# Fitting a nanobody to a NIPSNAP protein

A site that mixes strands, helices and loops poses a chemical problem: oily side chains favor burial, while polar groups need hydrogen-bond partners to replace the water they lose. Our target, a NIPSNAP protein from Actinomycetes, offers such a surface to a nanobody. All structures and binding effects here are predictions, and none has been measured.

Target sequence: MKFELRTYRASDGKMPALLARFTDHTLAIFARHGMHSVGYWLREDDPSVLVYLLWHEGDPAKNWSDFKVDPDWVAARSASEVDGSLTASIEATFLDPVEALAVGDLPTK

Starting nanobody: QVQLQESGGGLVQAGGSLRLSCAASGSSGRILNMGWYRQAPGKQREFVAISFGENTISAGSVKGRFTISRDNAKNTVYLQMNSLEPEDTAVYYCNVINFRGPYWGQGTQVTVSA

In silico complex, binder last:
């Protein structure tokens, strides 16, 4: 299945810089590598935690590999992290939809 | 199957405004988000804006000039484009994501003359 849930904990005081990197760079680079943004949220009880959902076109492993070496991404990460990583931790989990709960056609096998 | 109908493109002078709309029909599943992407000649398709739930995100390059909005009763997403620049010239594509994947419109041409 092609959904990926990602959870980023920002380094102390770095959430504004992390969000700026997404809006200024990451979202565009995702789009050209088949990594389609579904939505972005901060945890209500802990806004140092960003949660977002991607839909991967094609193979997610290839998409991430290509993303990580994209010159625009390499430049954006280096420029934004001169004083250390913007993230303290990253978790990622691939998800399959439960179509019966989504109100619509069930997938055919 | 989702069908997307885009409208509102055209020719406009720099500094002008356009409003794009995209109506989704035939959806057989919950729409997770709706959005806009664009592709200028010789360039790759780039992110412009998405609407998901009651939230929106826009690319930094259009922040403050473009506003995405959504009418959930009509399954329609809009892109209000103000202060247009020649660099905004592109084919603008509507995008919808549901659990089966992304769906794309045919595109609408926006041309901004100096």
């Amino acid at each position: 299945m092609k959904f990926e849930l990602r959870t980023y904990r920002a380094s102390d005081g770095k959430m504004p810089a992390l969000l700026a990197r997404f809006t200024d760079h990451t979202l565009a680079i995702f789009a050209r590598h088949g990594m389609h943004s579904v939505g972005y949220w901060l945890r209500e009880d802990d806004p140092s935690v960003l949660v977002y959902l991607l839909w991967h076109e094609g193979d997610p492993a290839k998409n991430w590999s290509d993303f990580k070496v994209d010159p625009d991404w390499v430049a954006a990460r280096s420029a934004s992290e001169v004083d250390g990583s913007l993230t303290a931790s990253i978790e990622a989990t691939f998800l399959d939809p439960v179509e019966a709960l989504a109100v619509g056609d069930l997938p055919t096998k | 199957q989702v069908q997307l109908q885009e409208s509102g493109g055209g020719l406009v002078q720099a500094g002008g405004s356009l409003r794009l709309s995209c109506a989704a029909s035939g959806s057989s599943g919950r729409i997770l988000n709706m959005g806009w992407y664009r592709q200028a000649p010789g360039k790759q398709r780039e992110f412009v804006a998405i609407s998901f739930g009651e939230n929106t995100i826009s690319a930094g390059s259009v922040k403050g000039r473009f506003t995405i909005s959504r009418d959930n009763a009509k399954n329609t997403v809009y892109l209000q484009m103000n202060s247009l620049e020649p660099e905004d010239t592109a084919v603008y594509y509507c995008n919808v994501i549901n659990f089966r994947g992304p769906y794309w419109g045919q595109g609408t041409q926006v041309t901004v003359s100096a």

Numbering is sequential along each chain rather than by an antibody scheme. Every change is made in the binder, on the current lead, meaning the best design so far.

## Trial 1: N33->F

Binder N33, in CDR1, hydrogen-bonds to the backbone of target S37 and V38 and rests against V38. Can a ring take its place?

Result: Predicted affinity decreases sharply, and no reliable pose emerges. Phenylalanine probably crowds the strand, and its side chain cannot make those bonds.

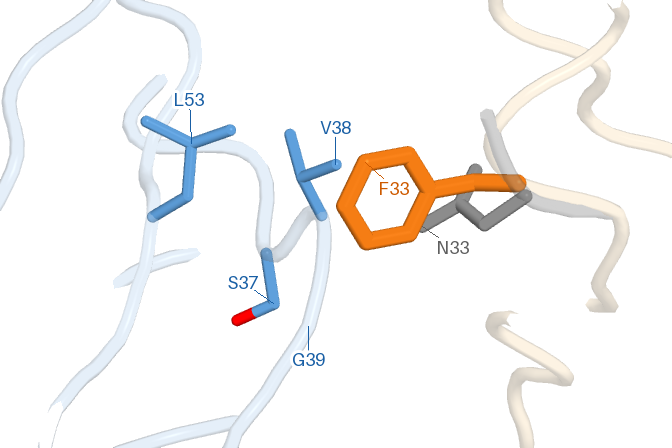
N33->F overlaid on the earlier pose near target S37, V38 and G39, with the old side chain gray, the new one orange and target residues blue. Dashes in these pictures mark polar contacts in a single prediction; only those that persist from model to model count as bonds in the text.

## Trial 2: R100->K

In CDR3, R100 grazes target W55 and E99. Does the kind of positive charge matter?

Result: The change is predicted to be neutral and is not kept. Lysine makes the same faint contacts, suggesting a peripheral position.

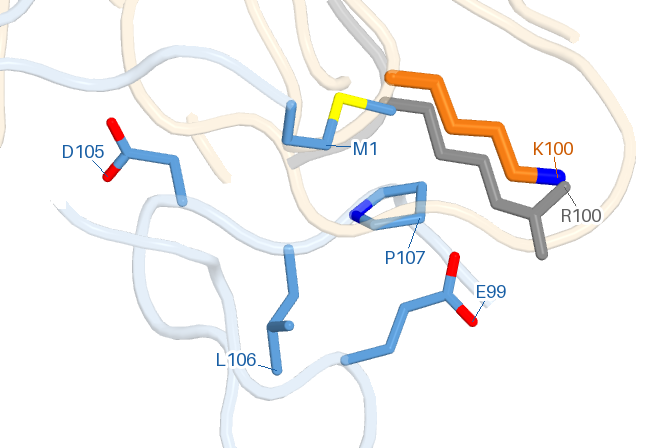
R100->K with target M1, E99 and D105.

## Trial 3: N33->D

Can an acid of similar shape replace binder N33 against the backbone of target S37 and V38?

Result: The variant is far less likely to bind, by the model, which cannot place it with confidence. Aspartate lacks the amide's hydrogen-bond donor and may bury a charge beside backbone oxygens.

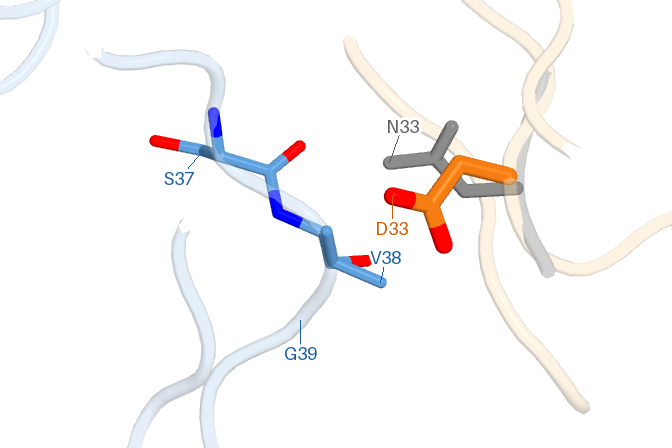
N33->D overlaid on the earlier pose near target S37, V38 and G39.

## Trial 4: I50->L and F99->I

I50 in CDR2 contacts target S37, while F99 in CDR3 lies against target F3, P97 and A102. What do different hydrophobic shapes do?

Result: Predicted affinity increases, and this becomes the current lead. Both new residues keep the old partners, and binder I99 adds target E99. The fit may be better, but neither change can be credited alone.

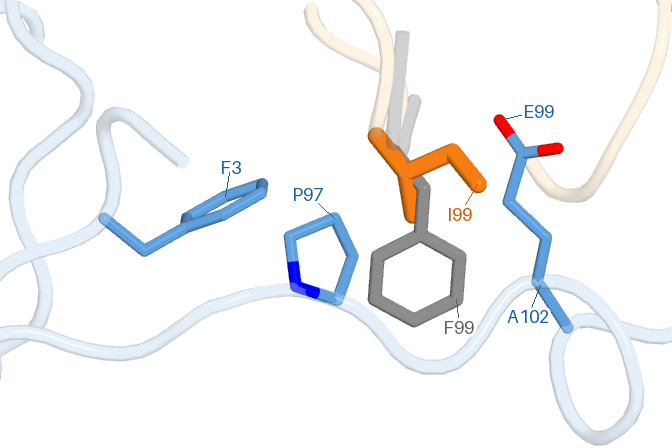
F99->I with target F3, P97, E99 and A102.

## Trial 5: S27->R, I57->S and G101->S

I57 in CDR2 leans on target Y40. S27 in CDR1 skims target D105, L106 and P107, and G101 in CDR3 brushes target W55. How do more polar replacements fare?

Result: The set is predicted to be strongly deleterious, with no dependable pose. Losing hydrophobic cover on target Y40 is one possible cause.

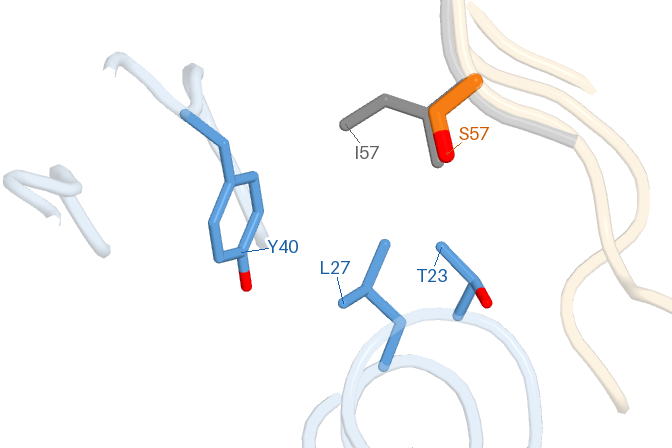
I57->S overlaid on the earlier pose near target T23, L27 and Y40.

## Trial 6: N33->V and L50->F

Binder N33 bonds to the backbone of target S37 and V38, and binder L50 also touches S37. Does this strand accept valine and phenylalanine?

Result: The pair is predicted to bind much more weakly, and its placement is uncertain. Valine gives up the side-chain hydrogen bonds and the ring may be too large; either could be responsible.

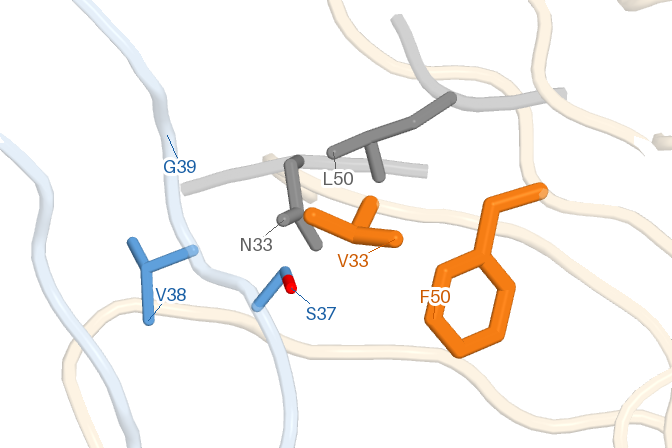
N33->V and L50->F with target S37, V38 and G39.

## Trial 7: S27->R, R30->I and P102->I

In CDR1, S27 skims target D105 to P107, and R30 grazes target V103 and G104. P102 in CDR3 meets target H36 and W55. What happens when these change together?

Result: Predicted affinity holds about level, so the current lead stays. Binder I30 gains contact with target V103, I102 keeps proline's partners, and R27 only brushes target D105. Binder F47 loses target A28, so small gains and losses may cancel.

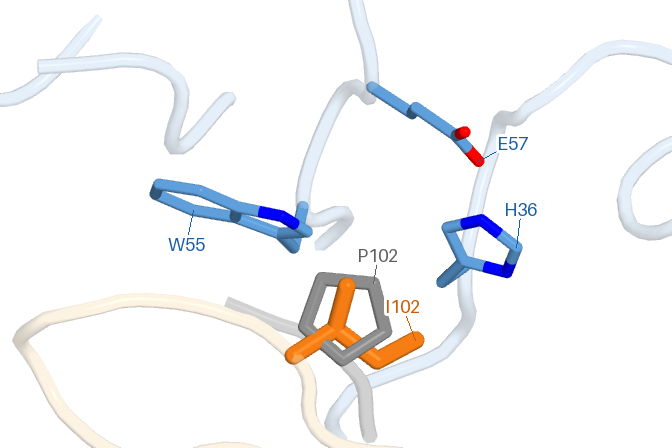
P102->I with target H36, W55 and E57.

## Trial 8: N33->S

Can a short hydroxyl replace binder N33's amide at the backbone of target S37 and V38?

Result: The variant is predicted to bind more tightly and becomes the current lead. Serine keeps the S37 bond and touches V38 without bonding to it. Binder L50 moves from target S37 to Y40, and binder F47 gains target T23, while binder Q44 loses its bond to target R32 and binder I97 leaves target V38. A smaller donor may let the surfaces settle better.

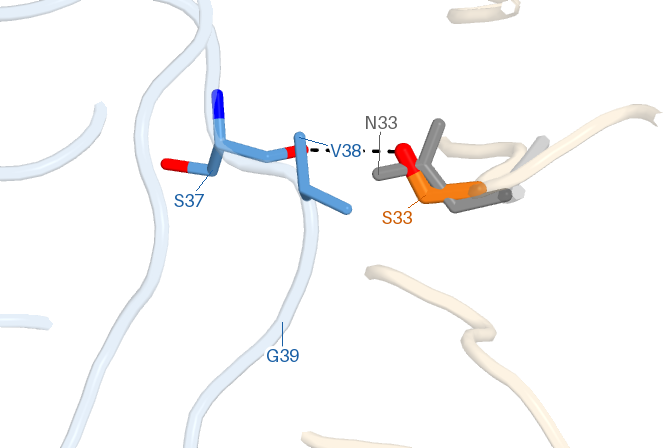
N33->S with target S37, V38 and G39.

## Trial 9: L50->N

Binder L50 now sits against target Y40. Would an amide suit this spot?

Result: Predicted affinity decreases steeply. Binder N50 bonds to the backbone of target S37 and V38, but binder S33 loses its own bond to S37, and neighboring contacts rearrange. The new bonds apparently do not repay that loss and the missing hydrophobic contact.

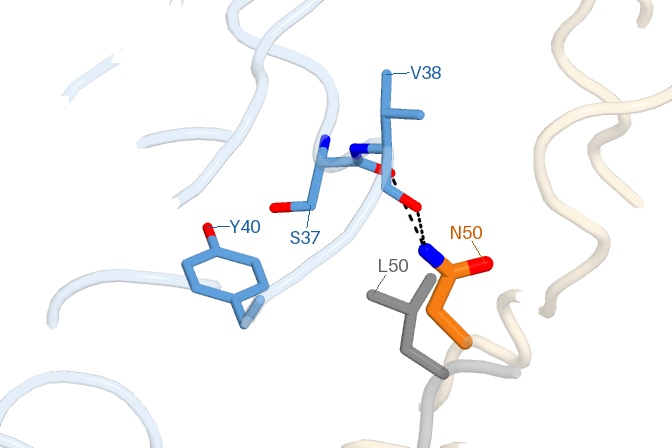
L50->N with target S37, V38 and Y40.

## Trial 10: F52->K

F52 in CDR2 covers target G39, Y40 and W41. Can lysine's long chain do that job?

Result: The model finds binding far less likely and settles on no trustworthy pose. A flexible, charged chain is probably a poor substitute for a flat ring on this aromatic patch.

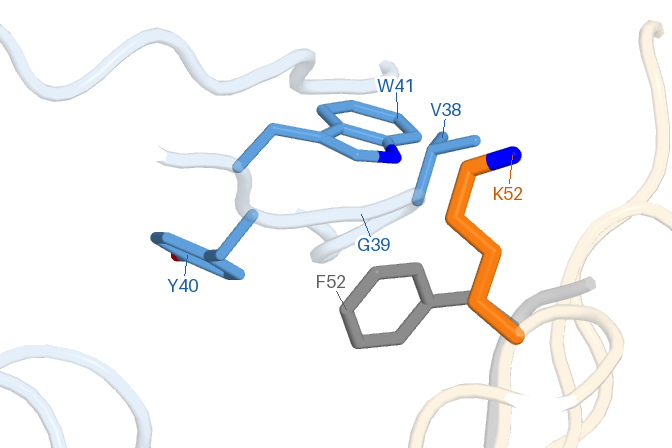
F52->K overlaid on the earlier pose near target G39, Y40 and W41.

## Trial 11: S58->A and G101->S

S58 in CDR2 lightly touches target T23, as binder G101 does target W55. Do small changes here matter?

Result: They are predicted to be strongly deleterious. Both faint contacts persist, and binder F47 loses target T23, which hardly explains so large a drop. CDR3 may need glycine's backbone freedom, but that change is not isolated.

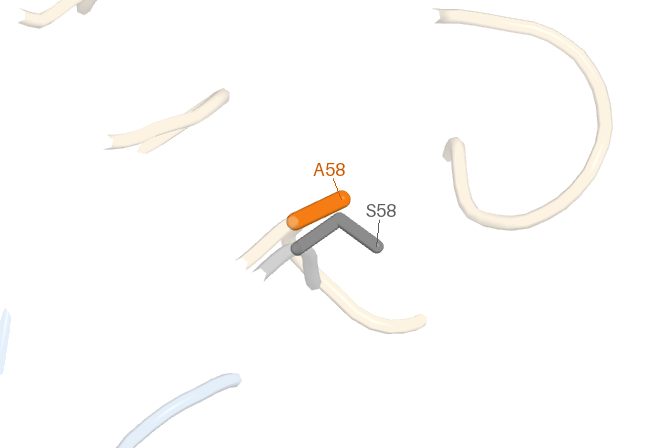
S58->A, with no target residue near enough to draw.

## Trial 12: R30->Y and L50->P

Binder R30 grazes target A102, and binder L50 contacts target Y40. How do tyrosine and proline fare?

Result: Predicted affinity decreases greatly, leaving no credible pose. Proline could distort the binder's strand, though tyrosine may share the blame.

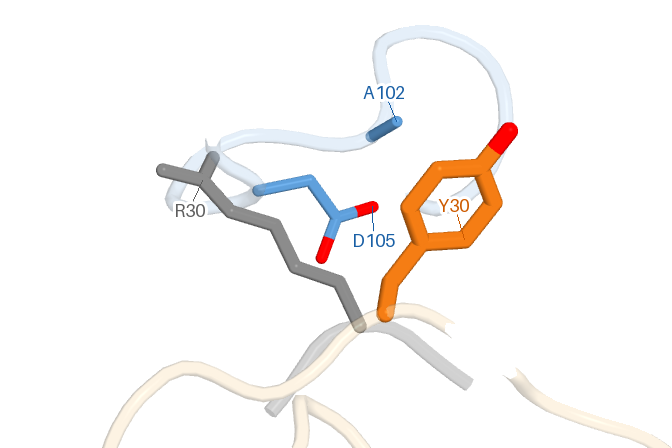
R30->Y with target A102 and D105.

## Trial 13: S33->N, S58->Y and I99->F

Binder S33 bonds to target S37, and binder S58 grazes target T23. Binder I99 contacts target F3, P97 and E99, and its backbone bonds to target W55. What do two reversions and a tyrosine do?

Result: The variant is predicted to bind more weakly. Binder N33 regains its bond to target V38, Y58 stays peripheral, and F99 trades target E99 for A102 and lacks the W55 bond. The decline fits trial 8's preference for serine, although the other changes may contribute.

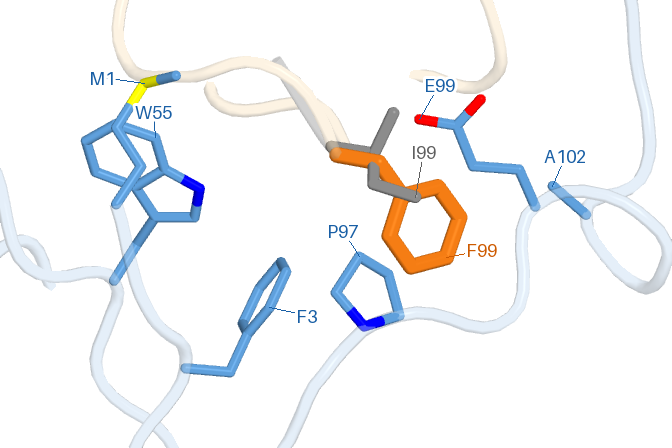
I99->F with target F3, W55, P97, E99 and A102.

## Trial 14: N55->G, I57->L and N98->T

In CDR2, N55 brushes target W41 and I57 rests on target Y40. N98 in CDR3 skims target W55. What does this combination bring?

Result: It is predicted to be beneficial and becomes the current lead. Binder L57 spans target T23 and Y40, G55 has no stable contact, and T98 remains marginal. Binder V2 gains target L106, while binder I99 loses target E99. Leucine's reach is a plausible but unproven cause.

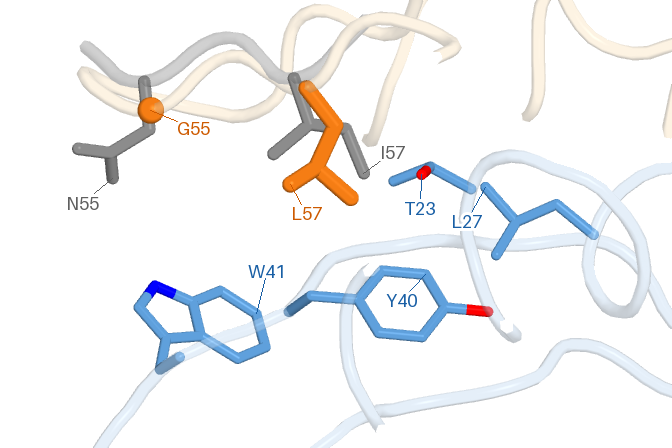
I57->L and N55->G with target T23, L27, Y40 and W41.

## Trial 15: I99->F

Binder I99 touches target F3 and P97, with a backbone bond to target W55. What does restoring the ring do by itself?

Result: Predicted affinity is essentially unchanged, and isoleucine stays. Phenylalanine keeps those interactions and adds target A102, so this patch seems to accept either shape.

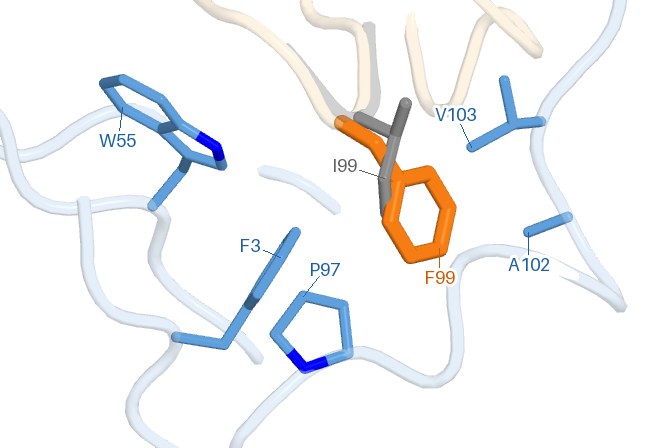
I99->F with target F3, W55, P97 and A102.

## Trial 16: T98->S and R100->S

Binder T98 and R100 both graze target W55, and R100 also brushes target M1. Can serines replace them?

Result: The pair is predicted to be neutral and is not adopted. Both serines still skim target W55, suggesting the original side chains contribute little.

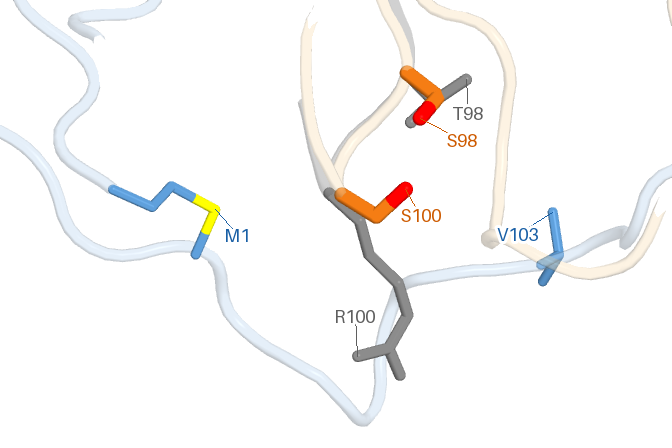
T98->S and R100->S with target M1 and V103.

## Trial 17: S58->L

Binder S58 only just reaches target T23. Does a longer, oily side chain make a difference?

Result: The variant is about as likely to bind, by the model, and serine stays. Leucine's contact is equally faint. This tolerance makes G101->S the likelier cause of the drop in trial 11.

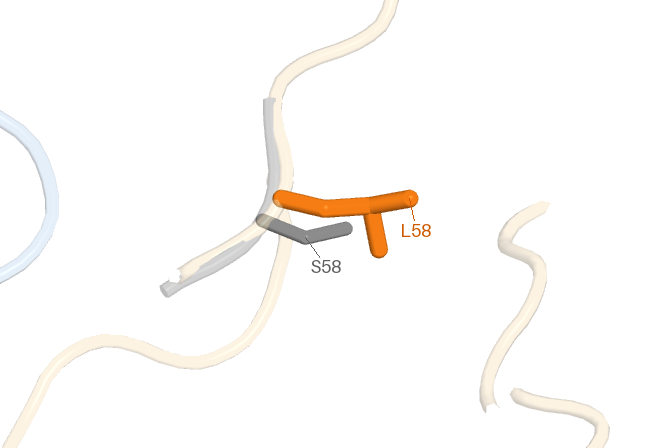
S58->L, with no target residue close enough to show.

## Trial 18: G29->E, L32->S and L57->S

In CDR1, G29 skims target G104 to L106, and L32 nestles against target F3 and V38. Binder L57 bridges target T23 and Y40. Can polar residues serve here?

Result: The variant is predicted to bind far more weakly. The pose shifts, with binder E29 near the like-charged target D105. Binder S32 bonds to target V38 but loses F3, and binder S57 merely grazes target A28. Binder S33 loses its bond, and the contacts with target L106 disappear. Repulsion and lost packing probably outweigh the gains, including a salt bridge from binder R45 to target E57.

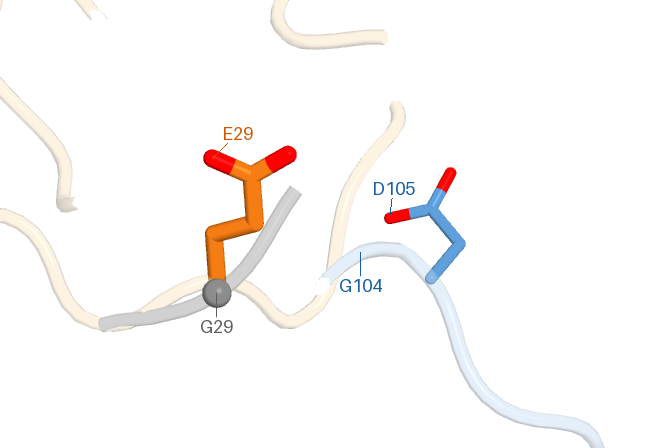
G29->E near target G104 and D105, with the old binder overlaid on the new pose.

## Trial 19: I97->G

I97 in CDR3 presses against target H36 and W55. What happens without its side chain?

Result: Predicted affinity decreases markedly. Glycine scarcely reaches target W55, and binder I99 loses its backbone bond to that residue. Despite small contact gains elsewhere, the change probably leaves a gap and loosens the loop.

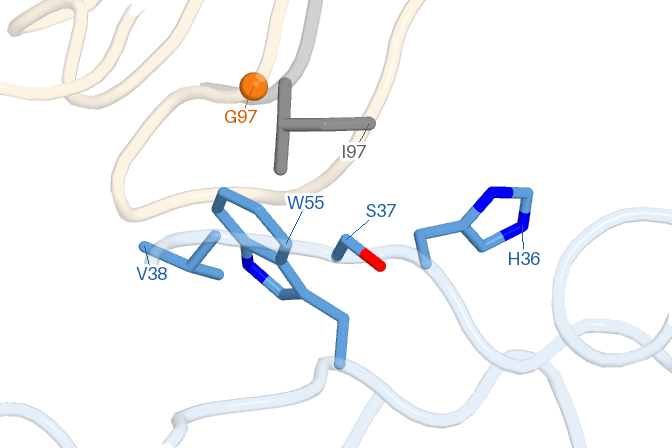
I97->G with target H36, S37, V38 and W55.

## The final design

The best design comes from trial 14 and carries N33->S, I50->L, N55->G, I57->L, N98->T and F99->I. It is predicted to bind far more tightly than the start, with a confidently modelled interface.

Final nanobody: QVQLQESGGGLVQAGGSLRLSCAASGSSGRILSMGWYRQAPGKQREFVALSFGEGTLSAGSVKGRFTISRDNAKNTVYLQMNSLEPEDTAVYYCNVITIRGPYWGQGTQVTVSA

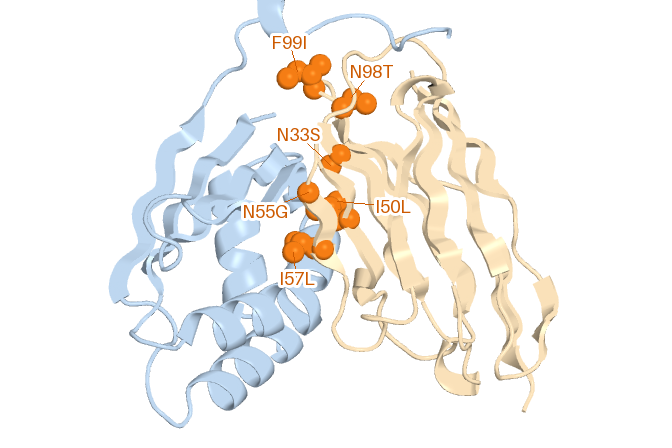
The final complex, with the target pale blue, the binder pale orange and changed side chains as orange spheres.

## What this target wants

The predictions favor a small, neutral hydrogen-bond donor at binder position 33, facing the backbone of target S37, with serine the best tried. Around it they favor hydrophobic cover: binder L50 on target Y40, F52 across target G39 to W41, and I97 against target H36 and W55. Binder position 99 accepts isoleucine or phenylalanine beside target F3 and P97. Leucines at binder positions 32 and 57 also look useful, though they are changed only in combination.

Binder positions 58, 98 and 100 appear more forgiving. The predictions argue against a ring or acid at binder position 33, an amide at 50, lysine at 52 and glycine at 97. More tentatively, they favor keeping binder G101 and holding acids away from target D105. Extra hydrogen bonds need not raise predicted affinity, especially when they come at the cost of packing.